Student: The target is a tetratricopeptide repeat protein from Nocardia, possibly a single domain of it.

Target sequence: DYYQQALELELEFGNRDSAASTYHQLGTVAQDQRRYEQAEDYYQQALELELEFGNRDSAASTYHQLGTVAQDQRRYEQAEDYYRQALQACLDSRDELRASQLAAVLSRCLTEAGHRDEAFKVLVEATINWRQLTGNFDTETLRLLAELRAQLDEDTVRAVLHGAEPAVAAELTRQLDQPHGP

Starting binder, 65 residues: SSRRYSDDDDAELRRLLANRKFLISLEEYKRIKELAKGAPPELRARAERKLDRAARGEDPDDDDR

Predicted structure:
């Protein structure tokens, strides 16, 4: 049984990189079926191979999927931990756009967990980085920031925005302060 | 010379949009955005949805919204 699984990996590609992709796909199928323990097991096996080969892009993706498995089960502390590992993998490889994507994911997890101060801080940083890299503020992300801001005291909001890069933070503040007429 | 949307551009955009990887690199983001400018309306809308989902950290293949 165990031997047959090892043989199947070898036969599929003659190379263990392809086995990592296969495990990732199996994890996705199990997750779609809400077989969370099985999904986690497949993703962990993918992750082991991805880390062995130093494939940081794939490892970040696998950490993200492990985070979604935990979040689907409302295990927010575990989900946060996986998302931070995915984020760190992107930061280590200087993949700033993917880091911004993961920060947005982490912000939603923190919001669901009731940690609105940290969610706002993480999302502000992600939004600023996204703007610096792409030239745009994403409209839906601005809406989410406005919703979070409305639930926070003014001192918290000011502290977070003060800690960010000044020119982009000022632009972001103007966008968040724009009311639409009655 | 002026830039035109070719059959090669269409094939490339379709490949990029079919890629199910959640995390989009800056290079991929910029390429999708550039190709979408000349794309047929339905394909451009698909590209815009993928990029919007990337900004929010959402699954690019989730069409149930």
């Amino acid at each position: 049984d165990y031997y047959q699984q090892a043989l199947e990996l070898e036969l599929e590609f003659g190379n263990r990189d392809s086995a990592a992709s296969t495990y990732h796909q199996l994890g996705t199928v199990a997750q779609d079926q809400r077989r969370y323990e099985q999904a986690e097991d497949y993703y962990q096996q993918a992750l082991e191979l991805e880390l062995e080969f130093g494939n940081r892009d794939s490892a970040a993706s696998t950490y993200h999927q492990l985070g979604t498995v935990a979040q689907d089960q409302r295990r927010y502390e575990q989900a946060e931990d996986y998302y931070r590992q995915a984020l760190q993998a992107c930061l280590d490889s200087r993949d700033e756009l993917r880091a911004s994507q993961l920060a947005a994911v982490l912000s939603r997890c923190l919001t669901e967990a009731g940690h609105r101060d940290e969610a706002f801080k993480v999302l502000v940083e992600a939004t600023i980085n996204w703007r610096q890299l792409t030239g745009n503020f994403d409209t839906e992300t601005l809406r989410l920031l406005a919703e979070l801001r409305a639930q926070l005291d003014e001192d918290t909001v000011r502290a977070v925005l003060h800690g960010a890069e000044p020119a982009v933070a000022a632009e972001l503040t103007r966008q968040l302060d724009q009311p639409h007429g009655p | 010379s002026s830039r035109r949307y070719s059959d090669d551009d269409d094939a490339e955009l379709r490949r990029l949009l079919a890629n199910r990887k959640f995390l989009i690199s800056l290079e991929e983001y910029k390429r999708i955005k550039e190709l979408a400018k000349g794309a047929p309306p339905e394909l451009r809308a698909r590209a815009e949805r993928k990029l919007d989902r990337a900004a929010r950290g959402e699954d690019p293949d989730d069409d149930d919204r």

Where is the site?

Tutor: On a mostly helical surface, including the target's His64, Leu97 to Arg108, and Trp130 to Thr141. Residues we name below position 60 are the binder's, and the rest are the target's. All structures and binding outcomes here are computed predictions, with no measured affinities behind them.

Student: Round one makes Lys21→Glu, Ile24→Arg, Tyr29→His and Lys30→Arg. Lys21 lies near the like-charged Arg98, Ile24's backbone hydrogen-bonds to Gln101, Tyr29 rests on Leu97, Trp130 and Thr134, and Lys30 grazes Leu133. Should I expect binding to change?

Tutor: Yes, much for the worse, with no reliable pose predicted. Arg24 may bring unwelcome charge near Arg98, and histidine offers less nonpolar surface than tyrosine. The starting design remains the current lead.

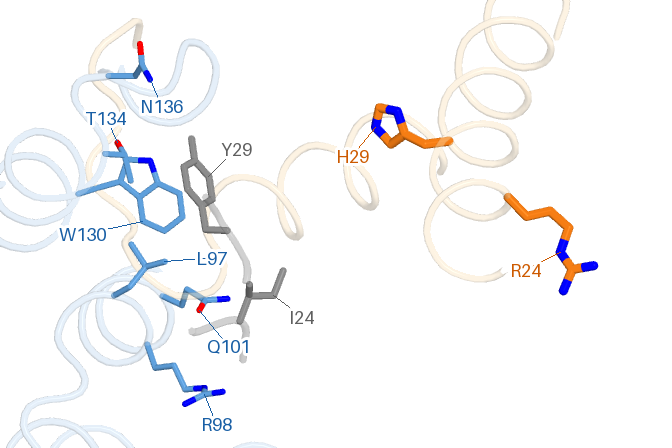
Tyr29→His and Ile24→Arg overlaid on the earlier pose near Leu97, Gln101 and Trp130, with old side chains gray, new ones orange and target residues blue. These views use one predicted model apiece and draw its polar contacts as dashes; a bond that most other predictions lack is treated as absent in the text.

Student: Next come Phe22→Leu, Ser25→Glu, Leu26→Val and Glu58→Asp. Phe22 packs against His64 and Val105, and Leu26 against Leu97 and Leu133. Ser25 brushes Asp95, Leu97 and Arg98, and Glu58 brushes Arg108. Weaker or stronger partner?

Tutor: Far weaker, the model suggests, and its placement is uncertain. Shrinking two hydrophobic side chains probably leaves gaps.

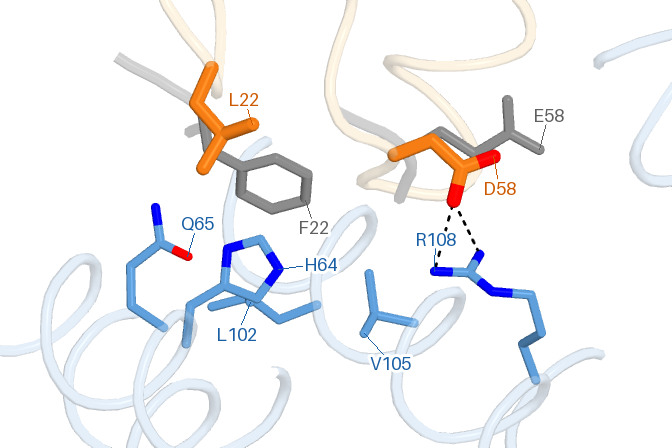
Phe22→Leu and Glu58→Asp, with target His64, Val105 and Arg108.

Student: Round three makes Leu23→Phe, Asp52→Gly and Glu58→Leu. Leu23, in a loop, touches Ala60, Arg98, Gln101 and Leu102. Asp52 sits near Asp138, and Glu58 skims Arg108. Do these reduce binding?

Tutor: No, predicted binding rises greatly, making this the current lead. Phe23 packs against Ser61, Arg98 and Leu102, Leu58 lies on Arg108, and Gly52 removes a negative charge beside Asp138. Lys21 also no longer sits close to Arg98. Fuller packing and less repulsion could both contribute.

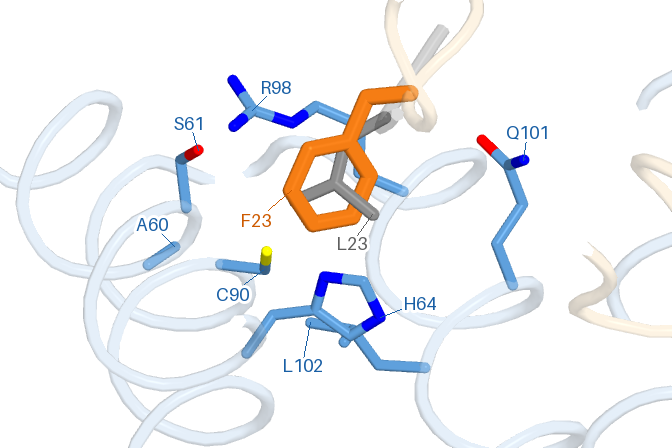
Leu23→Phe, with target Ser61, Arg98 and Leu102.

Student: Take Ile24→Asp, Tyr29→Val and Ala54→Arg. Ile24 bonds to Gln101 through its backbone, Tyr29 covers Trp130 and Thr134, and Ala54 just reaches Gln101 and Trp130. Does the binder attach better?

Tutor: No, it is predicted to attach far less well, without a dependable pose. Valine probably cannot replace the ring's reach, and the new charges may suit these surroundings poorly.

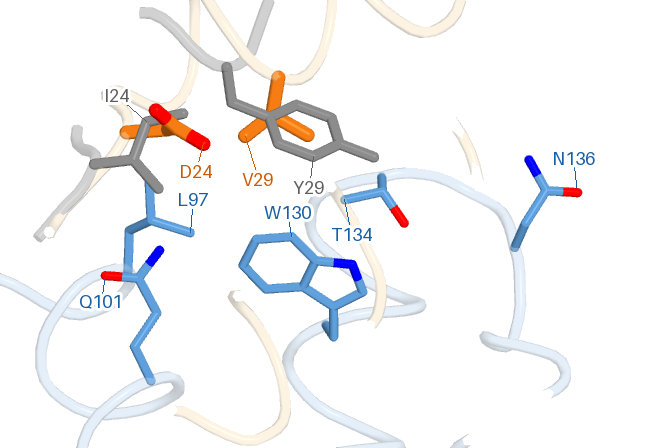
Tyr29→Val and Ile24→Asp, with target Leu97, Gln101 and Trp130.

Student: Round five makes Lys21→Glu, Lys30→Arg, Glu34→Ala and Asp59→Pro. Lys30 grazes Leu133, while the others have no lasting contact. What is the consequence?

Tutor: Predicted binding becomes stronger, and this is now the current lead. Arg30 still only grazes Leu133, the others stay unengaged, and Phe23 takes over from Phe22 in packing on Gln101. The contacts don't explain the gain, though proline might steady its loop.

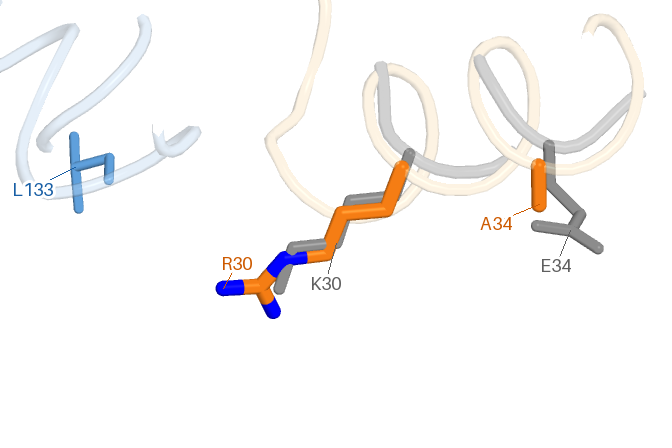
Lys30→Arg and Glu34→Ala, with target Leu133.

Student: Now Phe23→Val, Ala55→Ile, Arg56→Val and Leu58→Gln. Phe23 nestles among Ser61, His64, Arg98, Gln101 and Leu102. Ala55 meets Trp130 and Asp138, Arg56 forms a salt bridge with Asp138, and Leu58 rests on Arg108. Is binding diminished?

Tutor: Yes, severely in the prediction, which finds no convincing pose. Losing both the ring and the salt bridge is a likely cause, and isoleucine may crowd Trp130.

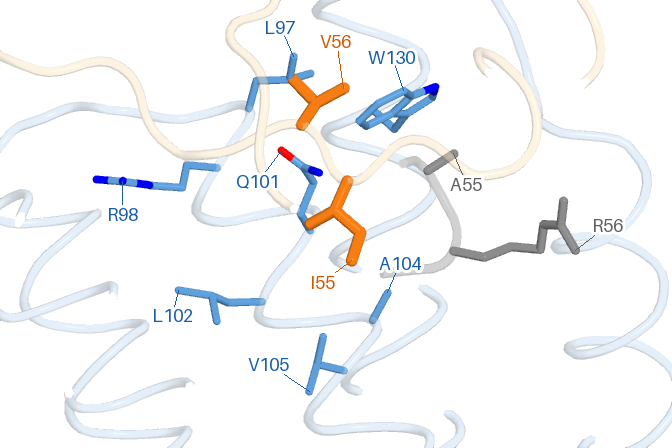
Arg56→Val and Ala55→Ile overlaid on the earlier pose, with target Ala104, Val105 and Trp130.

Student: Round seven makes Phe23→Gln, Lys33→Ser and Ala54→Lys. Phe23 fills that same niche, Lys33 brushes Asn136, and Ala54 brushes Gln101 and Trp130. Should I expect binding to stay intact?

Tutor: No, expect it to worsen. Gln23 keeps only its packing on Arg98, and Ser33 loses contact. Lys54's backbone bonds to Gln101, Tyr29 bonds to Asn136, and Phe22 gains Gln101 and Leu102, but these apparently cannot make up for the missing ring.

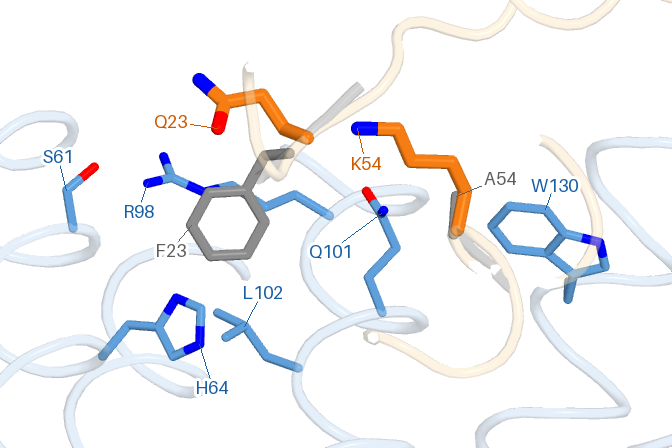
Phe23→Gln and Ala54→Lys, with target Arg98, Gln101 and Leu102.

Student: What about Phe23→Gln, Ile24→Asn, Ala54→Leu and Leu58→Glu? Phe23 occupies its niche, Ile24 packs on Leu97, Ala54 skims Trp130, and Leu58 leans on Arg108. Stronger or weaker?

Tutor: Much weaker, it appears, with no clear modelled pose. Gln23 keeps a pose in round seven, so the accompanying mutations probably add harm, perhaps by removing more nonpolar packing.

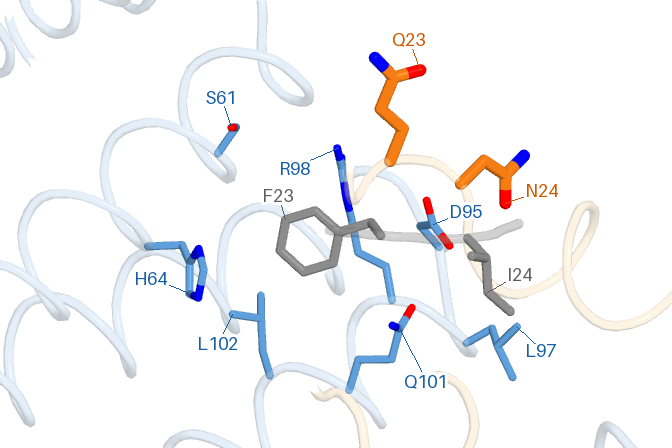
Phe23→Gln and Ile24→Asn overlaid on the earlier pose, with target Leu97, Arg98 and Gln101.

Student: Round nine makes Ile24→Asp, Leu26→Tyr, Lys33→Leu and Ala55→Asn. Ile24 and Leu26 share Leu97, Lys33 grazes Asn136, and Ala55 sits against Trp130 and Asp138. Do these reduce binding?

Tutor: Yes, predicted binding drops sharply and the pose is unreliable. Aspartate is a poor neighbor for leucine, and positions 26 and 55 may lack room for larger groups.

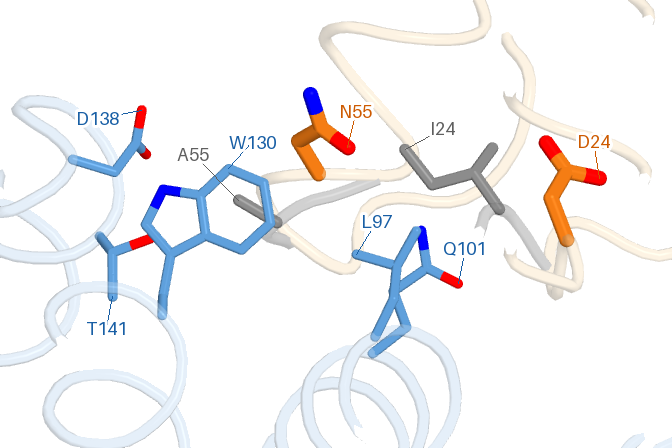
Ala55→Asn and Ile24→Asp, with target Leu97, Trp130 and Asp138.

Student: Consider Phe22→Lys, Ile24→Asp, Tyr29→His and Arg30→Asn. Phe22 covers His64 and Val105, Ile24 meets Leu97 and Gln101, Tyr29 meets Trp130 and Thr134, and Arg30 skims Leu133. Does the binder attach better?

Tutor: No, far less well in the model. Lys22 bonds to His64 but loses Val105, Asp24 hardly reaches Leu97 and loses Gln101, and Gly57's backbone lets go of Arg108. His29 keeps tyrosine's partners, and Asn30 grazes Thr134. Lost hydrophobic packing seems to outweigh the new hydrogen bonds.

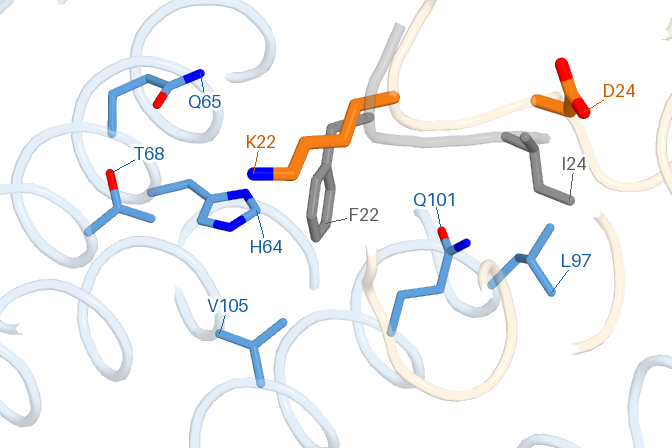
Phe22→Lys and Ile24→Asp, with target His64, Leu97 and Val105.

Student: Round eleven makes Leu26→Ile, Tyr29→Val, Arg30→Lys and Ala54→Gln. Leu26 spans Leu97 and Leu133, Tyr29 lies on Trp130 and Thr134, Arg30 brushes Leu133, and Ala54 brushes Gln101 and Trp130. What follows for binding?

Tutor: It is predicted to weaken. Ile26 and Lys30 keep their predecessors' contacts, but Val29 scarcely reaches the target. Gln54 packs on Trp130 and bonds to Gln101, while the backbones of Phe22 and Ile24 lose their bonds to Gln101. Both the shorter side chain and that exchange could be costly.

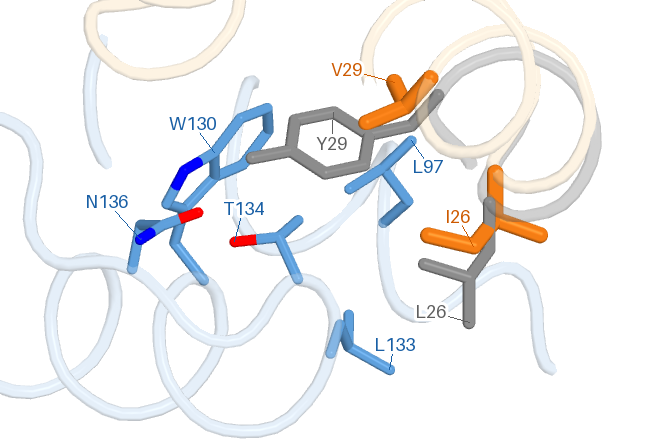
Leu26→Ile and Tyr29→Val, with target Leu97, Trp130 and Leu133.

Student: Next are Lys33→Arg, Ala36→Gly and Glu42→Ala. Only Lys33 touches the target, lightly, at Asn136. Is binding diminished?

Tutor: No, predicted binding is about the same, so the current lead stays. Arg33 hydrogen-bonds to Asn136, and the others make no steady contact. A bond at an exposed edge may add little because water competes for it.

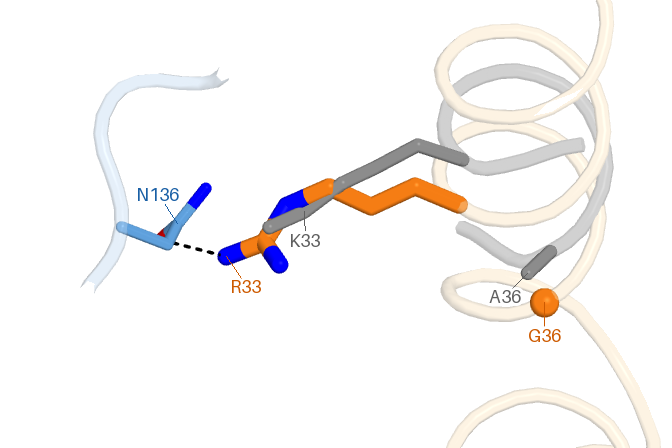
Lys33→Arg and Ala36→Gly, with target Asn136.

Student: Round thirteen makes Phe23→Gln, Ile24→Thr, Leu26→Ile and Ala54→Thr. Phe23 sits by Arg98 and Leu102, Ile24 and Leu26 cover Leu97, and Ala54 skims Gln101. Should I expect a change?

Tutor: Yes, a large predicted loss, with no trustworthy pose. Making both 23 and 24 polar again probably undermines the loop's packing.

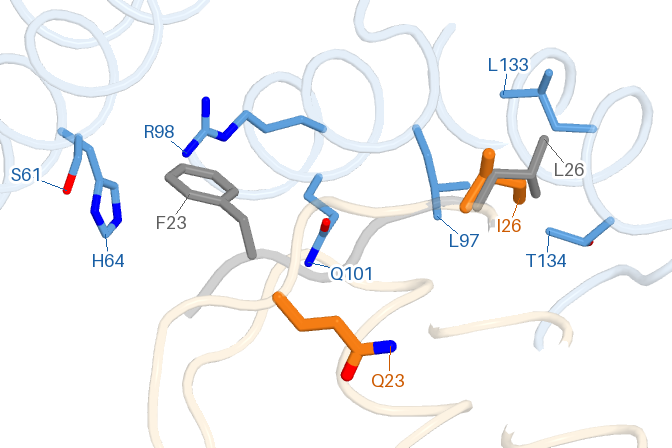
Phe23→Gln and Leu26→Ile overlaid on the earlier pose, with target Leu97, Arg98 and Leu133.

Student: Then Phe22→Tyr, Ser25→Leu, Leu51→Pro and Leu58→Met. Phe22 rests on His64 and Val105, and Leu58 on Arg108. Ser25 grazes Leu97, and Leu51 grazes Trp130. Weaker or stronger partner?

Tutor: Far weaker, by prediction, and not reliably placed. Proline may disrupt the binder's third helix, so this says little about tyrosine at 22.

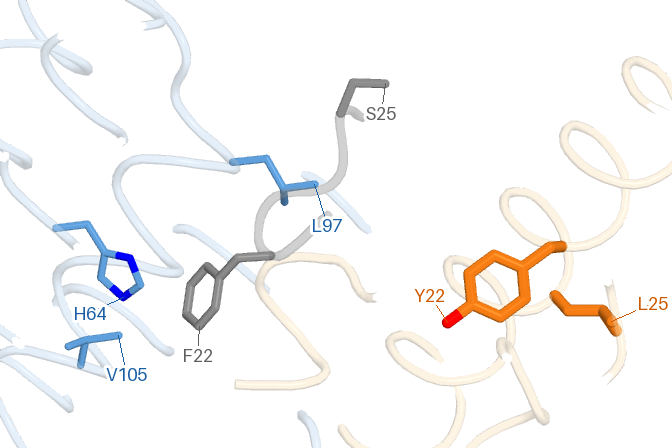
Phe22→Tyr and Ser25→Leu overlaid on the earlier pose, with target His64, Leu97 and Val105.

Student: Round fifteen makes Leu26→Tyr, Lys33→His, Gly57→Trp and Leu58→Val. Leu26 meets Leu97 and Leu133, and Lys33 brushes Asn136. Gly57's backbone bonds to Arg108, on which Leu58 packs. Do these reduce binding?

Tutor: Yes, greatly in the model, leaving the pose unresolved. Glycine allows backbone shapes that tryptophan resists, and tyrosine may again be too bulky at 26.

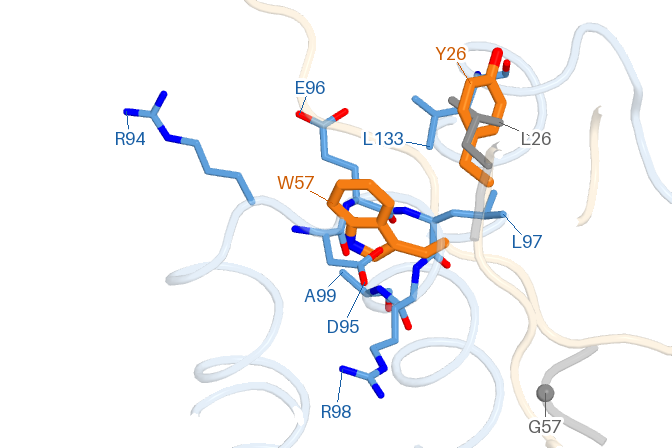
Gly57→Trp and Leu26→Tyr overlaid on the earlier pose, with target Leu97, Arg98 and Leu133.

Student: Now Asn19→Ser, Arg30→Tyr, Lys33→Arg and Lys50→Arg. Arg30 skims Leu133, Lys33 skims Asn136, and the others have no steady partner. Does the binder attach better?

Tutor: Yes, it is predicted to, and it becomes the current lead. Tyr30 hydrogen-bonds to Leu133's backbone and Arg33 to Thr134's, while Ser19 and Arg50 stay unengaged. Ala54 now packs on Gln101, though Phe22 loses its bond there. Securing this helix end may help, but Arg33 brings no gain in round twelve, so it may need its new company.

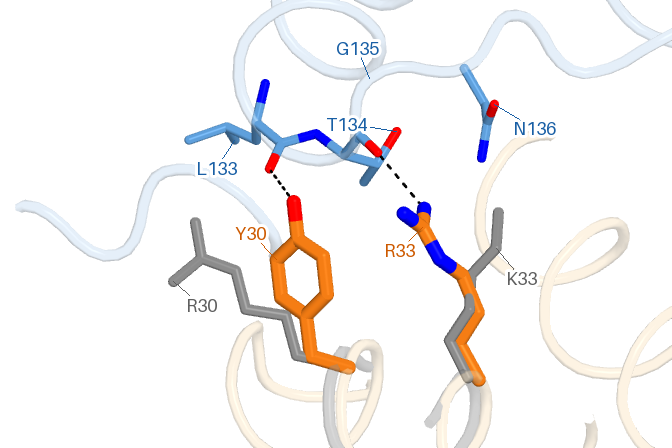
Arg30→Tyr and Lys33→Arg, with target Leu133 and Thr134.

Student: Round seventeen makes Phe22→His, Tyr29→Leu, Ala55→Val and Arg56→Glu. Phe22 covers His64 and Val105, Tyr29 and Ala55 pack on Trp130, and Arg56 pairs with Asp138 and lies against Glu140. What is the consequence?

Tutor: Predicted binding becomes much weaker, with no credible pose. Glu56 would face two acidic residues, so repulsion is plausible, on top of altered packing.

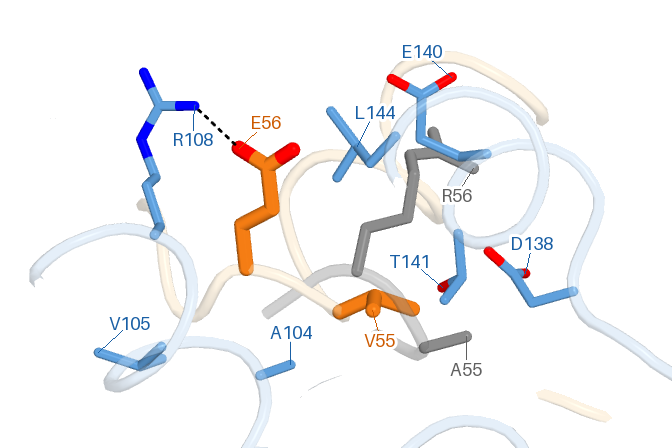
Arg56→Glu and Ala55→Val, with target Arg108, Asp138 and Glu140.

Student: Take Glu21→Lys, Phe23→Leu, Gly52→Asp and Pro59→Asp. Phe23 packs on His64, Arg98, Gln101 and Leu102, Gly52 grazes Asp138, and the others lack steady contacts. Is binding diminished?

Tutor: Yes, heavily in the prediction, and the pose is uncertain. All four restore starting residues, removing the ring and probably reviving repulsion near Arg98 and Asp138.

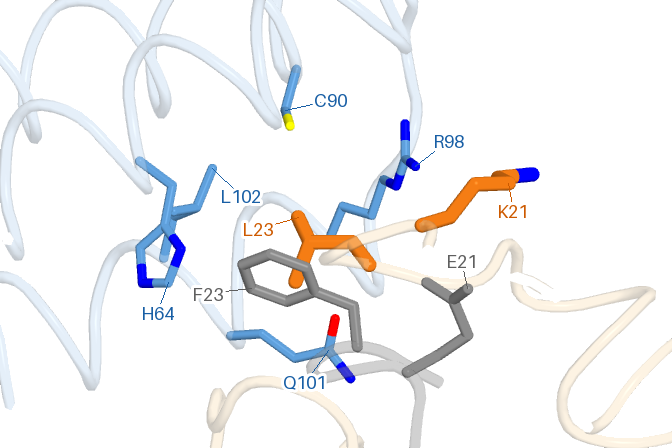
Phe23→Leu and Glu21→Lys, with target His64, Arg98 and Leu102.

Student: Which design is best overall?

Tutor: Round sixteen's, which also carries the mutations of rounds three and five. It has a confidently modelled interface and is predicted to bind far better than the start.

Final sequence: SSRRYSDDDDAELRRLLASREFFISLEEYYRIRALAKGAPPELRARAERRLGRAARGLPPDDDDR

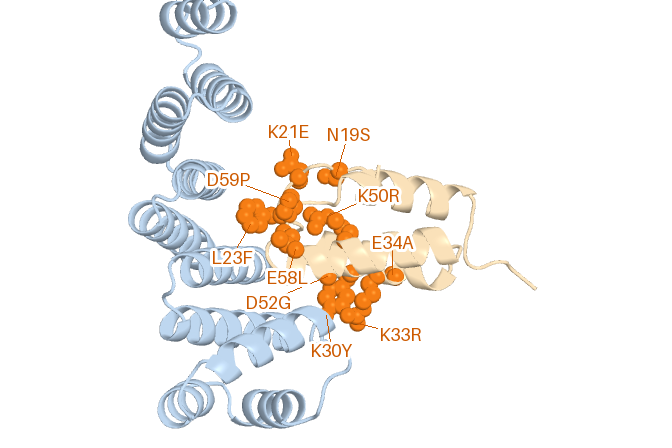
The final complex, with the target pale blue, the binder pale orange and side chains differing from the start as orange spheres.

Student: What does this target want from a binder?

Tutor: Mutations come in groups, so individual preferences are inferences. The predictions favor a hydrophobic loop, with Phe22 on His64 and Val105, Phe23 between Arg98 and Leu102, and Ile24 offering its backbone to Gln101. In the second helix, they favor a medium aliphatic side chain at 26 for Leu97 and Leu133, and tyrosine at 29 for Trp130 and Thr134. Tyr30 and Arg33 supply hydrogen bonds to the target's backbone.

Further along, they favor small alanines at 54 and 55, positive Arg56 beside Asp138 and Glu140, and Gly57 and Leu58 against Arg108. They disfavor polar replacements at 22 to 24, shrinking 23 or 29, bulk at 26, 55 or 57, and negative charge at 52 or 56. Extra hydrogen bonds do not appear to repay lost hydrophobic packing.